# Side-chain swaps in a nanobody against a DUF5655 protein

The target is a bacterial DUF5655 domain-containing protein.

Target sequence: MSGNGGATAEIESFIAEWAGDTEPMRQWFERFYLQLKELADVELQFAARPGVSYSMRPKHARQKDRDLFAIVDVIDDDPAARWLSVCFYEDMITDPDERGELIPGGLAGSDGYCFDMFEDDEKLAHYLMARIAEAAVSASR

Starting nanobody, numbered sequentially along the chain: QLQLVESGGGLVQAGGSMRLSCAASRNIRVYLVGWHRQAPGKQRELVAKILKERIIYADSVKGRFTISRDNTKNTVYLQMNSLKVEDTAVYYCAAFFHADDGDYWGQGTQVTVSS

Co-folded model of the target and the binder:
């Protein structure tokens, strides 16, 4: 099993159990998962907090001081109307379109730079995929 | 750390009204904030929660309780109308951020509804 195999079974079970086979938020969450699963030397953690969030957390093997380089969350305050939020350390990414918001203390005690995806927005989703790739490169150094 | 302080509890007759306040030590705009209650010998249960414009109520309080938020005061309110003896409990304010591992809870405020 590669380093990418940490919580993959748990994440895949969550995706499979997510109701609504055409729901865009489920589909984009799966796209982010597949992106992260394919990265070399990345391990995934998954933190389930029903009614709050389901959190996918990648870590690159070269990181020594941080336990993750992104948080990809399903917001579960209303399970019938979930949405996505993706957070980074600000120093690991750029935000040329100024789509993100700094949340003081909002990334496990560190400031988190977060992007909210409330609706099926293909441009935003691809923008976030680029930010995830950028953070992974930063984490690999 | 986020700190939460509840106030506004006390004794009220059945059919009466009461408003609880949850004052936060910092901005809670992005937090899922909720009121929970625990009656003696019972499990803690959700009463109402609010995240941005999204509000959810427990079935037992729908139509009687209203949750609201004032972000300029970092405060969440629970307006309780048509109170019943079974609403007697310690009421706790709680806050959760999706990307934070910790839960934040107040110390609770007692609400007692007398017949």
């Amino acid at each position: 099993m590669s380093g990418n195999g940490g919580a993959t079974a748990e994440i895949e079970s969550f995706i499979a159990e997510w109701a609504g086979d055409t729901e865009p938020m489920r589909q984009w969450f799966e796209r982010f998962y597949l992106q992260l699963k394919e990265l070399a030397d990345v391990e995934l953690q998954f933190a389930a907090r029903p009614g709050v969030s389901y959190s996918m957390r990648p870590k690159h093997a070269r990181q020594k001081d941080r336990d993750l380089f992104a948080i990809v969350d399903v917001i579960d305050d209303d399970p019938a109307a979930r949405w996505l939020s993706v957070c980074f350390y600000e120093d690991m990414i750029t935000d040329p379109d100024e789509r993100g918001e700094l949340i003081p203390g909002g990334l496990a005690g560190s400031d988190g730079y977060c992007f909210d995806m409330f609706e099926d927005d293909e441009k935003l989703a691809h923008y976030l995929m680029a930010r995830i790739a950028e953070a992974a490169v930063s984490a690999s150094r | 750390q986020l700190q939460l302080v509840e106030s506004g509890g006390g004794l009220v007759q059945a059919g009466g009204s009461m408003r609880l306040s949850c004052a936060a030590s910092r901005n809670i705009r992005v937090y899922l904030v909720g009121w929970h209650r625990q009656a003696p010998g019972k499990q803690r249960e959700l009463v109402a929660k609010i995240l941005k414009e999204r509000i959810i109520y427990a079935d037992s309080v729908k139509g009687r309780f209203t949750i609201s938020r004032d972000n300029t005061k970092n405060t969440v309110y629970l307006q309780m109308n048509s109170l019943k003896v079974e609403d007697t409990a310690v009421y706790y304010c709680a806050a959760f951020f999706h990307a934070d591992d910790g839960d934040y809870w107040g110390q609770g405020t007692q609400v007692t509804v007398s017949s």

All structures and binding effects described here are computed predictions, not measurements.

## 1. K49->Y

Problem: What happens when the binder's CDR2 lysine 49 becomes tyrosine?

Solution: The swap is predicted to be severely damaging. K49 hydrogen-bonds to the backbone of target D77, a contact a rigid ring may be unable to reproduce. The candidate has no reliable modelled pose.

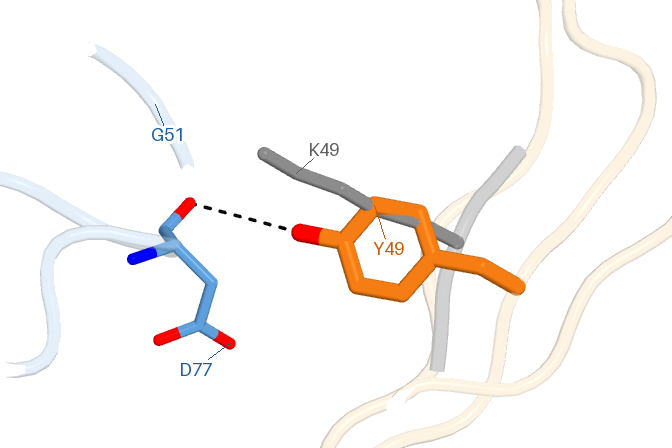
K49->Y, with the old side chain in gray, the new in orange, and target G51 and D77 in blue. Dashes in these pictures mark polar contacts in a single prediction; a bond that most other predictions lack is treated as absent in the text.

## 2. F97->Y

Problem: Does adding a hydroxyl to F97 in CDR3 matter?

Solution: It is predicted to be tolerated, without clear gain, so the working design keeps F97. Both rings touch target G106, and the backbone bond to target R49 persists. Tyrosine also meets target I103.

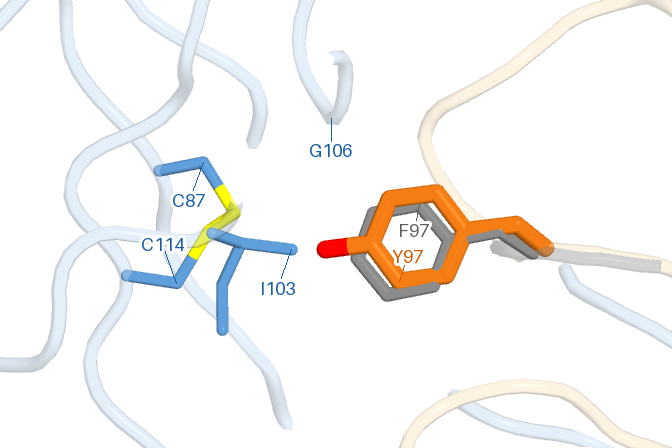
F97->Y beside target I103 and G106.

## 3. L51->K

Problem: How does lysine fare in place of CDR2's L51?

Solution: This candidate is a far poorer predicted binder. L51 rests against target D77 and W83. The lysine version cannot be placed with confidence, perhaps because burying its charge is costly.

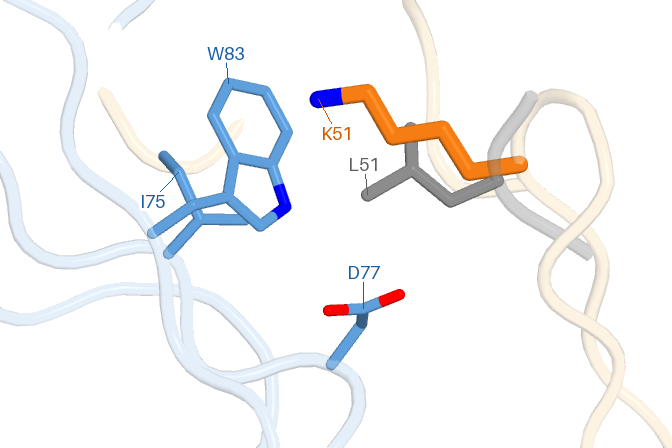
L51->K, overlaid on the earlier pose, with target I75, D77 and W83.

## 4. A99->N/D100->Y

Problem: What if CDR3 takes asparagine at 99 and tyrosine at 100?

Solution: The pair is computed to be highly unfavorable. Originally, A99 touches target I71 and shares a backbone hydrogen bond with target A108, while D100's backbone bonds to target R49. No dependable pose emerges, and neither swap can be blamed alone.

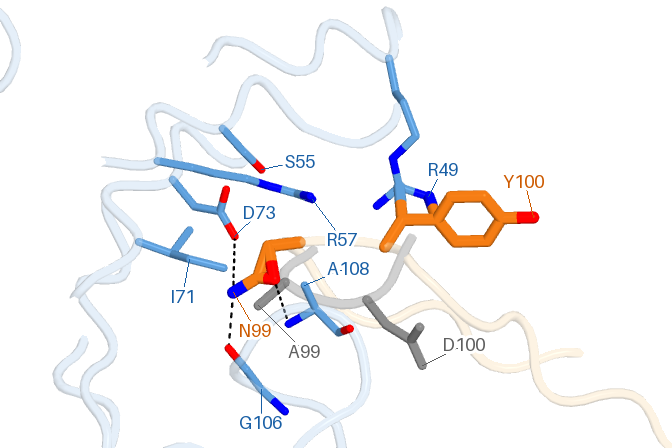
A99->N/D100->Y near target R49, I71 and A108.

## 5. I56->M/H98->D

Problem: What do methionine at CDR2 position 56 and aspartate at CDR3 position 98 do together?

Solution: They are predicted to destabilize the complex greatly. I56 lies against target D78, and H98 hydrogen-bonds to target D73 and S85. Aspartate might repel D73, but the new geometry is uncertain and methionine may contribute.

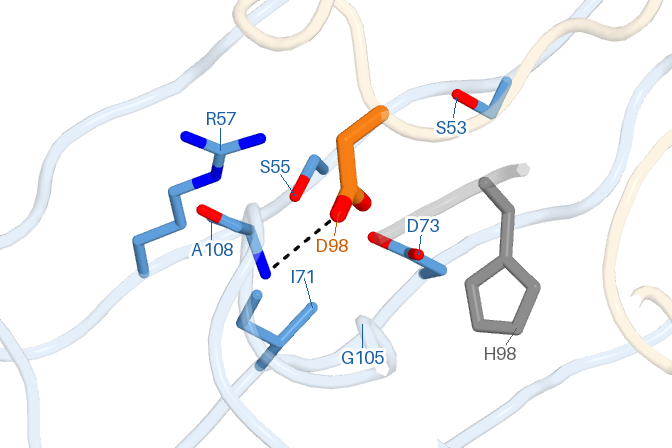
H98->D near target S53, R57 and D73.

## 6. F97->K

Problem: Can lysine stand in for the ring at CDR3 position 97?

Solution: The swap is predicted to be very damaging. A flexible, charged chain probably cannot replace the flat face that phenylalanine offers target G106, although no trustworthy pose shows this.

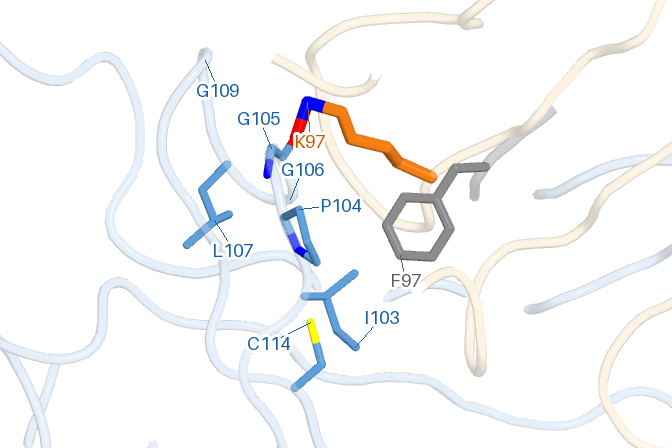
F97->K with target I103, G106 and L107.

## 7. L51->A

Problem: What follows from trimming CDR2's L51 to alanine?

Solution: A much poorer predicted binder results, with no settled pose. Alanine likely falls short of leucine's contacts with target D77 and W83. Together with the lysine result, this suggests a need for nonpolar bulk.

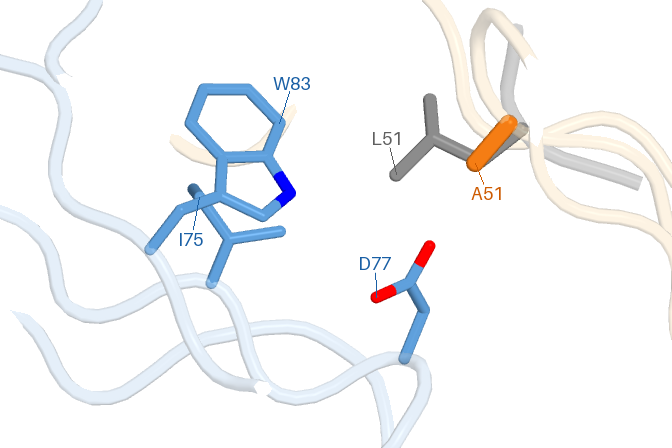
L51->A facing target I75, D77 and W83.

## 8. A99->W

Problem: How does tryptophan compare with alanine at CDR3 position 99?

Solution: It is computed to be unfavorable. The ring keeps target I71 and adds S85, C87, I103, G106 and C114, but the backbone bond to target A108 goes, and binder H98 leaves S85. Tryptophan may simply be too bulky here.

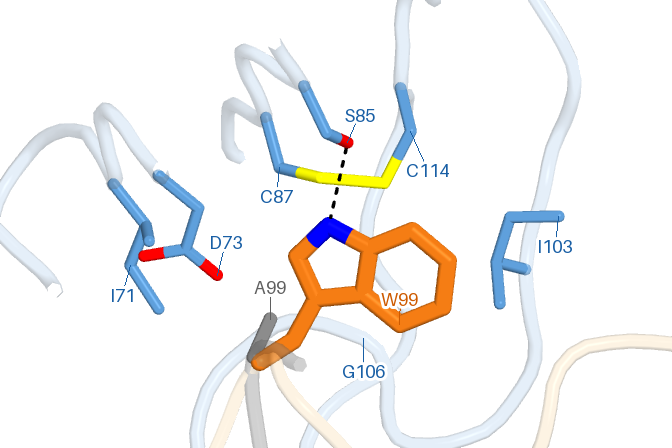
A99->W among target I71, S85, C87 and C114.

## 9. F97->I

Problem: What happens with isoleucine, also hydrophobic, at CDR3 position 97?

Solution: The swap is predicted to destabilize the complex sharply. The backbone still bonds to target R49, but contact with target G106 disappears, as does binder H98's bond to target D73. A new bond from binder Y31 to the target P104 backbone apparently cannot compensate.

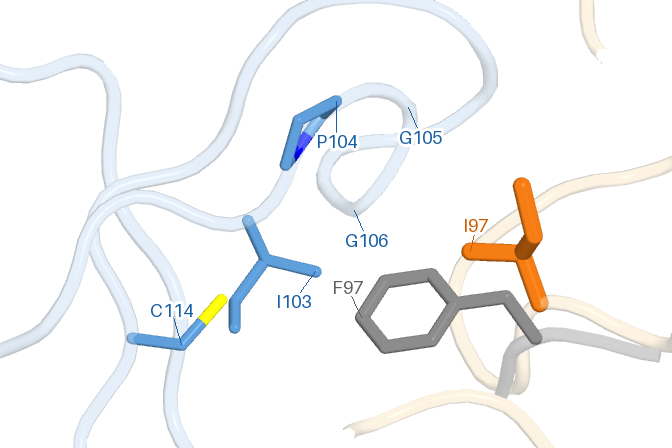
F97->I beside target I103, P104 and G106.

## 10. D103->Q

Problem: What is the effect of neutral glutamine at CDR3 position 103?

Solution: It is predicted to be damaging. Binder D103 forms a salt bridge with target R49, whereas glutamine finds no lasting partner, suggesting that the charge matters.

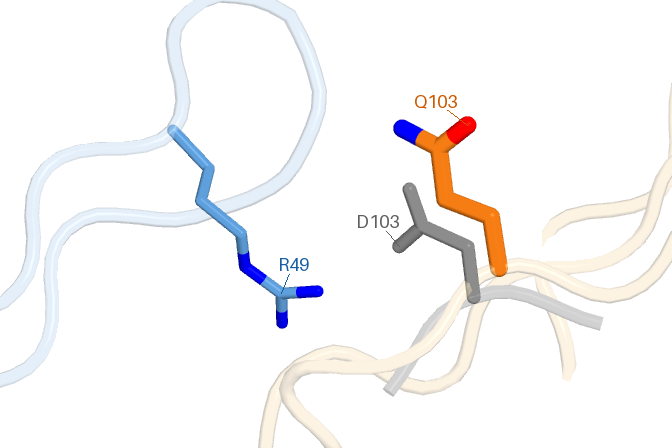
D103->Q with target R49.

## 11. R54->I

Problem: How does the complex respond when CDR2's R54 becomes isoleucine?

Solution: The swap is computed to be strongly unfavorable. Arginine pairs with the charge of target D77, touches target A81 and bonds to its backbone. Isoleucine can supply neither polar interaction, and its pose is unresolved.

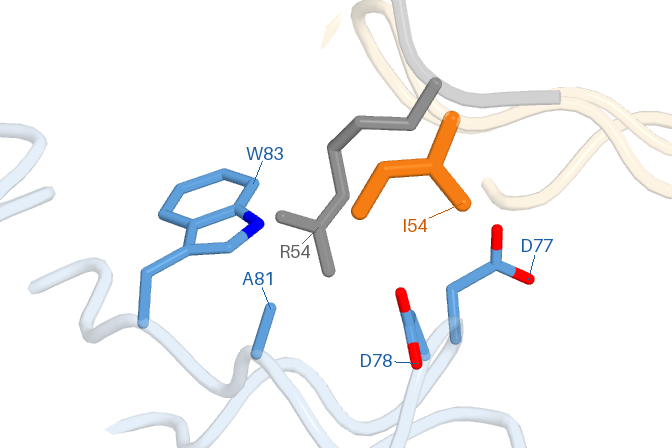
R54->I near target D77, A81 and W83.

## 12. A99->V/D100->G

Problem: What comes of valine at 99 and glycine at 100 in CDR3?

Solution: The candidate is a poorer predicted binder. Position 99 trades target I71 and A108 for G106, while glycine retains the backbone bond to target R49. Binder H98 loses its bond to target D73, and binder D101 its salt bridge to target R57. Either swap could be responsible.

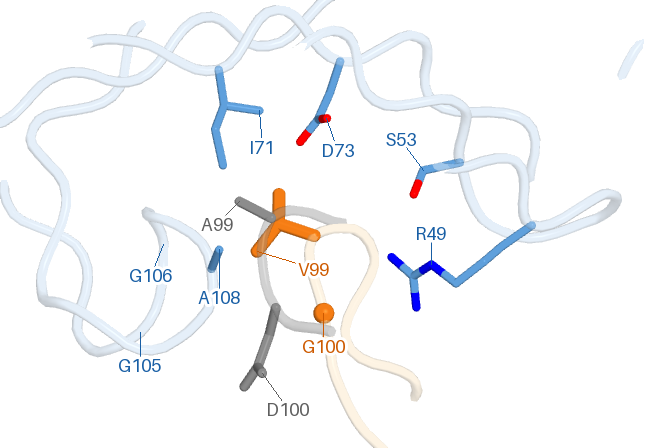
A99->V/D100->G with target R49, I71 and G106.

## 13. A99->L

Problem: How does leucine fare at CDR3 position 99?

Solution: It is predicted to be advantageous and enters the working design. Leucine keeps target I71 and adds C87 and G106, though the backbone bond to A108 goes. Binder H98 gives up contacts with target S53 and S85, while binder K49 and R54 settle against target D77 and W83, respectively. Leucine plausibly fills nonpolar space without tryptophan's bulk.

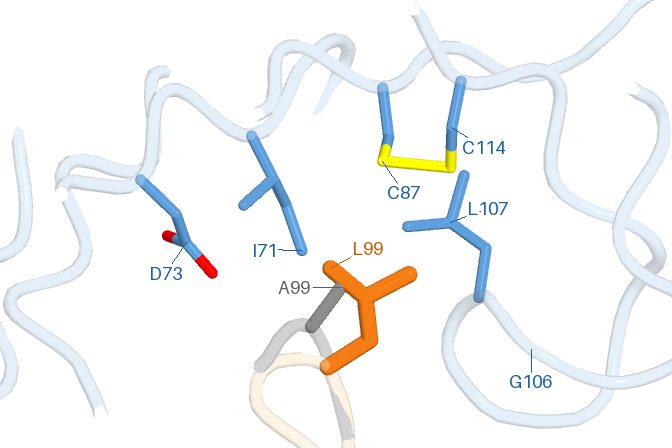
A99->L among target I71, C87 and G106.

## 14. L32->N

Problem: With L99 in place, what if CDR1's L32 becomes asparagine?

Solution: The swap is predicted to be severely damaging. L32 nestles against target V52 and D77. A polar amide probably suits the valine poorly, though the candidate yields no reliable pose to inspect.

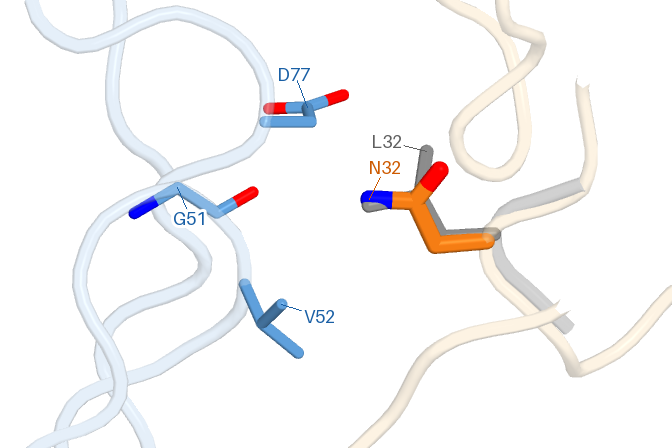
L32->N, overlaid on the earlier pose, with target G51, V52 and D77.

## 15. H98->W

Problem: What does a larger ring do at CDR3 position 98?

Solution: Tryptophan is computed to be unfavorable. It preserves histidine's packing with target D73 and I75 and adds contacts with S53 and W83, but forfeits the hydrogen bond to D73. That bond may be worth more than the extra surface.

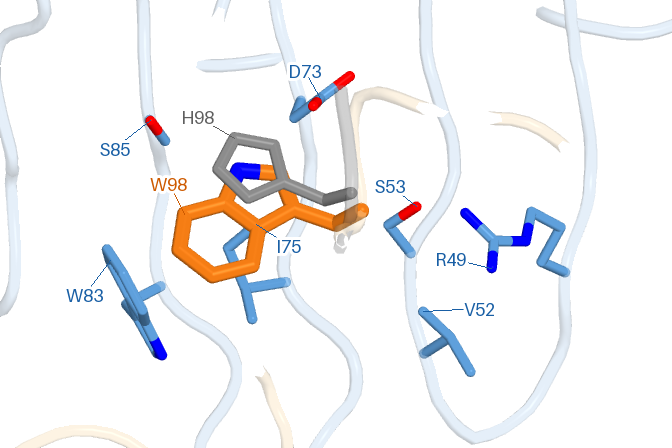
H98->W among target S53, D73, I75 and W83.

## 16. V30->N/D100->E

Problem: What results from asparagine at CDR1 position 30 plus glutamate at CDR3 position 100?

Solution: This is a better predicted binder, and both swaps carry forward. Where V30 leans on target I103, asparagine only grazes it and target E101. Position 100 keeps its backbone bond to target R49, and binder K49 loses its packing against target D77. These contacts do not explain the gain, and neither swap earns separate credit.

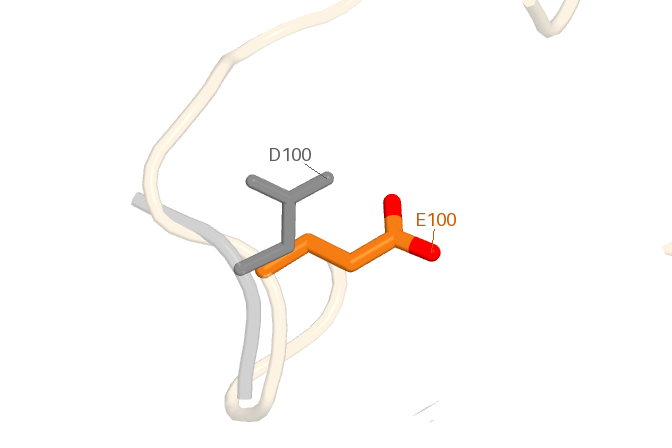
D100->E, with no target residue near enough to draw.

## 17. F96->A

Problem: What happens when CDR3's F96 shrinks to alanine?

Solution: The swap is predicted to stabilize the complex and is kept. Alanine still touches target V52, binder K49 regains its packing against target D77, and binder G102 adds a backbone bond to target R49. Removing the ring may let the loop seat more comfortably.

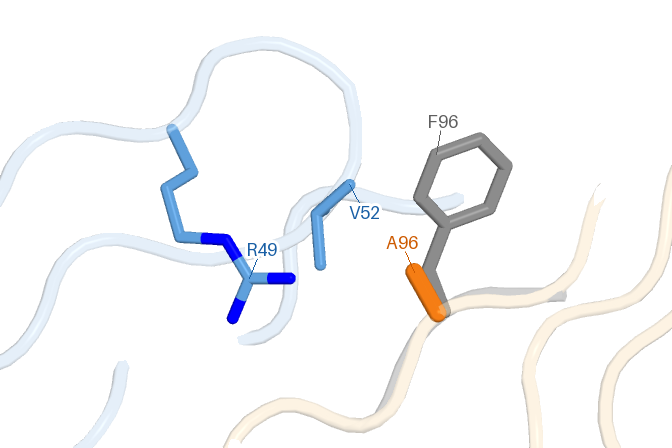
F96->A beside target R49 and V52.

## 18. F97->V

Problem: Next to the new A96, how does valine do at CDR3 position 97?

Solution: It is computed to be highly unfavorable. The backbone bond to target R49 survives, but the ring's contact, now with target I103, is lost. Binder N30 and L99 pick up contacts with I103, seemingly a poor substitute for an aromatic face.

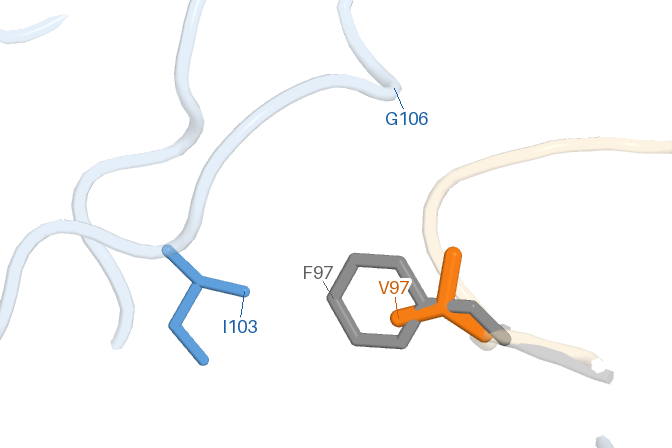
F97->V with target I103 and G106.

## What the predictions favor

The best design is candidate 17, which carries V30->N/F96->A/A99->L/D100->E and is a far better predicted binder than the start, with a confidently modelled interface.

Final sequence: QLQLVESGGGLVQAGGSMRLSCAASRNIRNYLVGWHRQAPGKQRELVAKILKERIIYADSVKGRFTISRDNTKNTVYLQMNSLKVEDTAVYYCAAAFHLEDGDYWGQGTQVTVSS

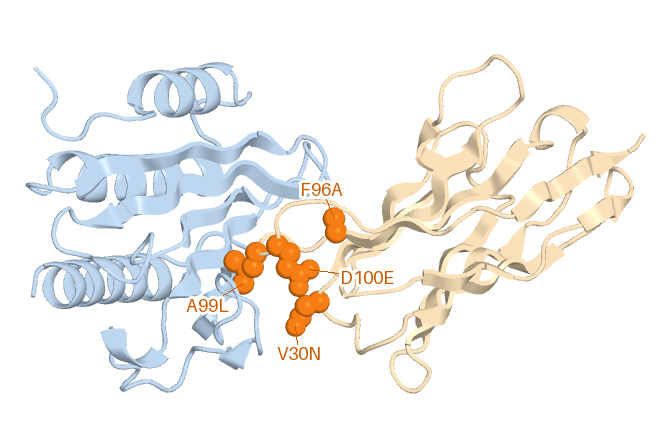
The final complex, with the target pale blue, the binder pale orange and the changed side chains as orange spheres.

In CDR1 and CDR2, the predictions favor leucines at 32 and 51 against target V52 and W83, with K49 and R54 bonding to the target loop around D77. Binder R29 and K52 add salt bridges to target E101 and D116, though neither is varied here.

In CDR3, they favor a small residue at 96, an aromatic ring at 97, histidine at 98 facing target D73, leucine at 99 against target I71 and C87, and an acid at 103 for target R49. Binder N30 and E100 are supported only as a pair.

On the binder, the predictions argue against making 32 or 51 polar, shrinking 51, removing the charges at 49, 54 or 103, giving up the ring at 97, or placing tryptophan at 98 or 99.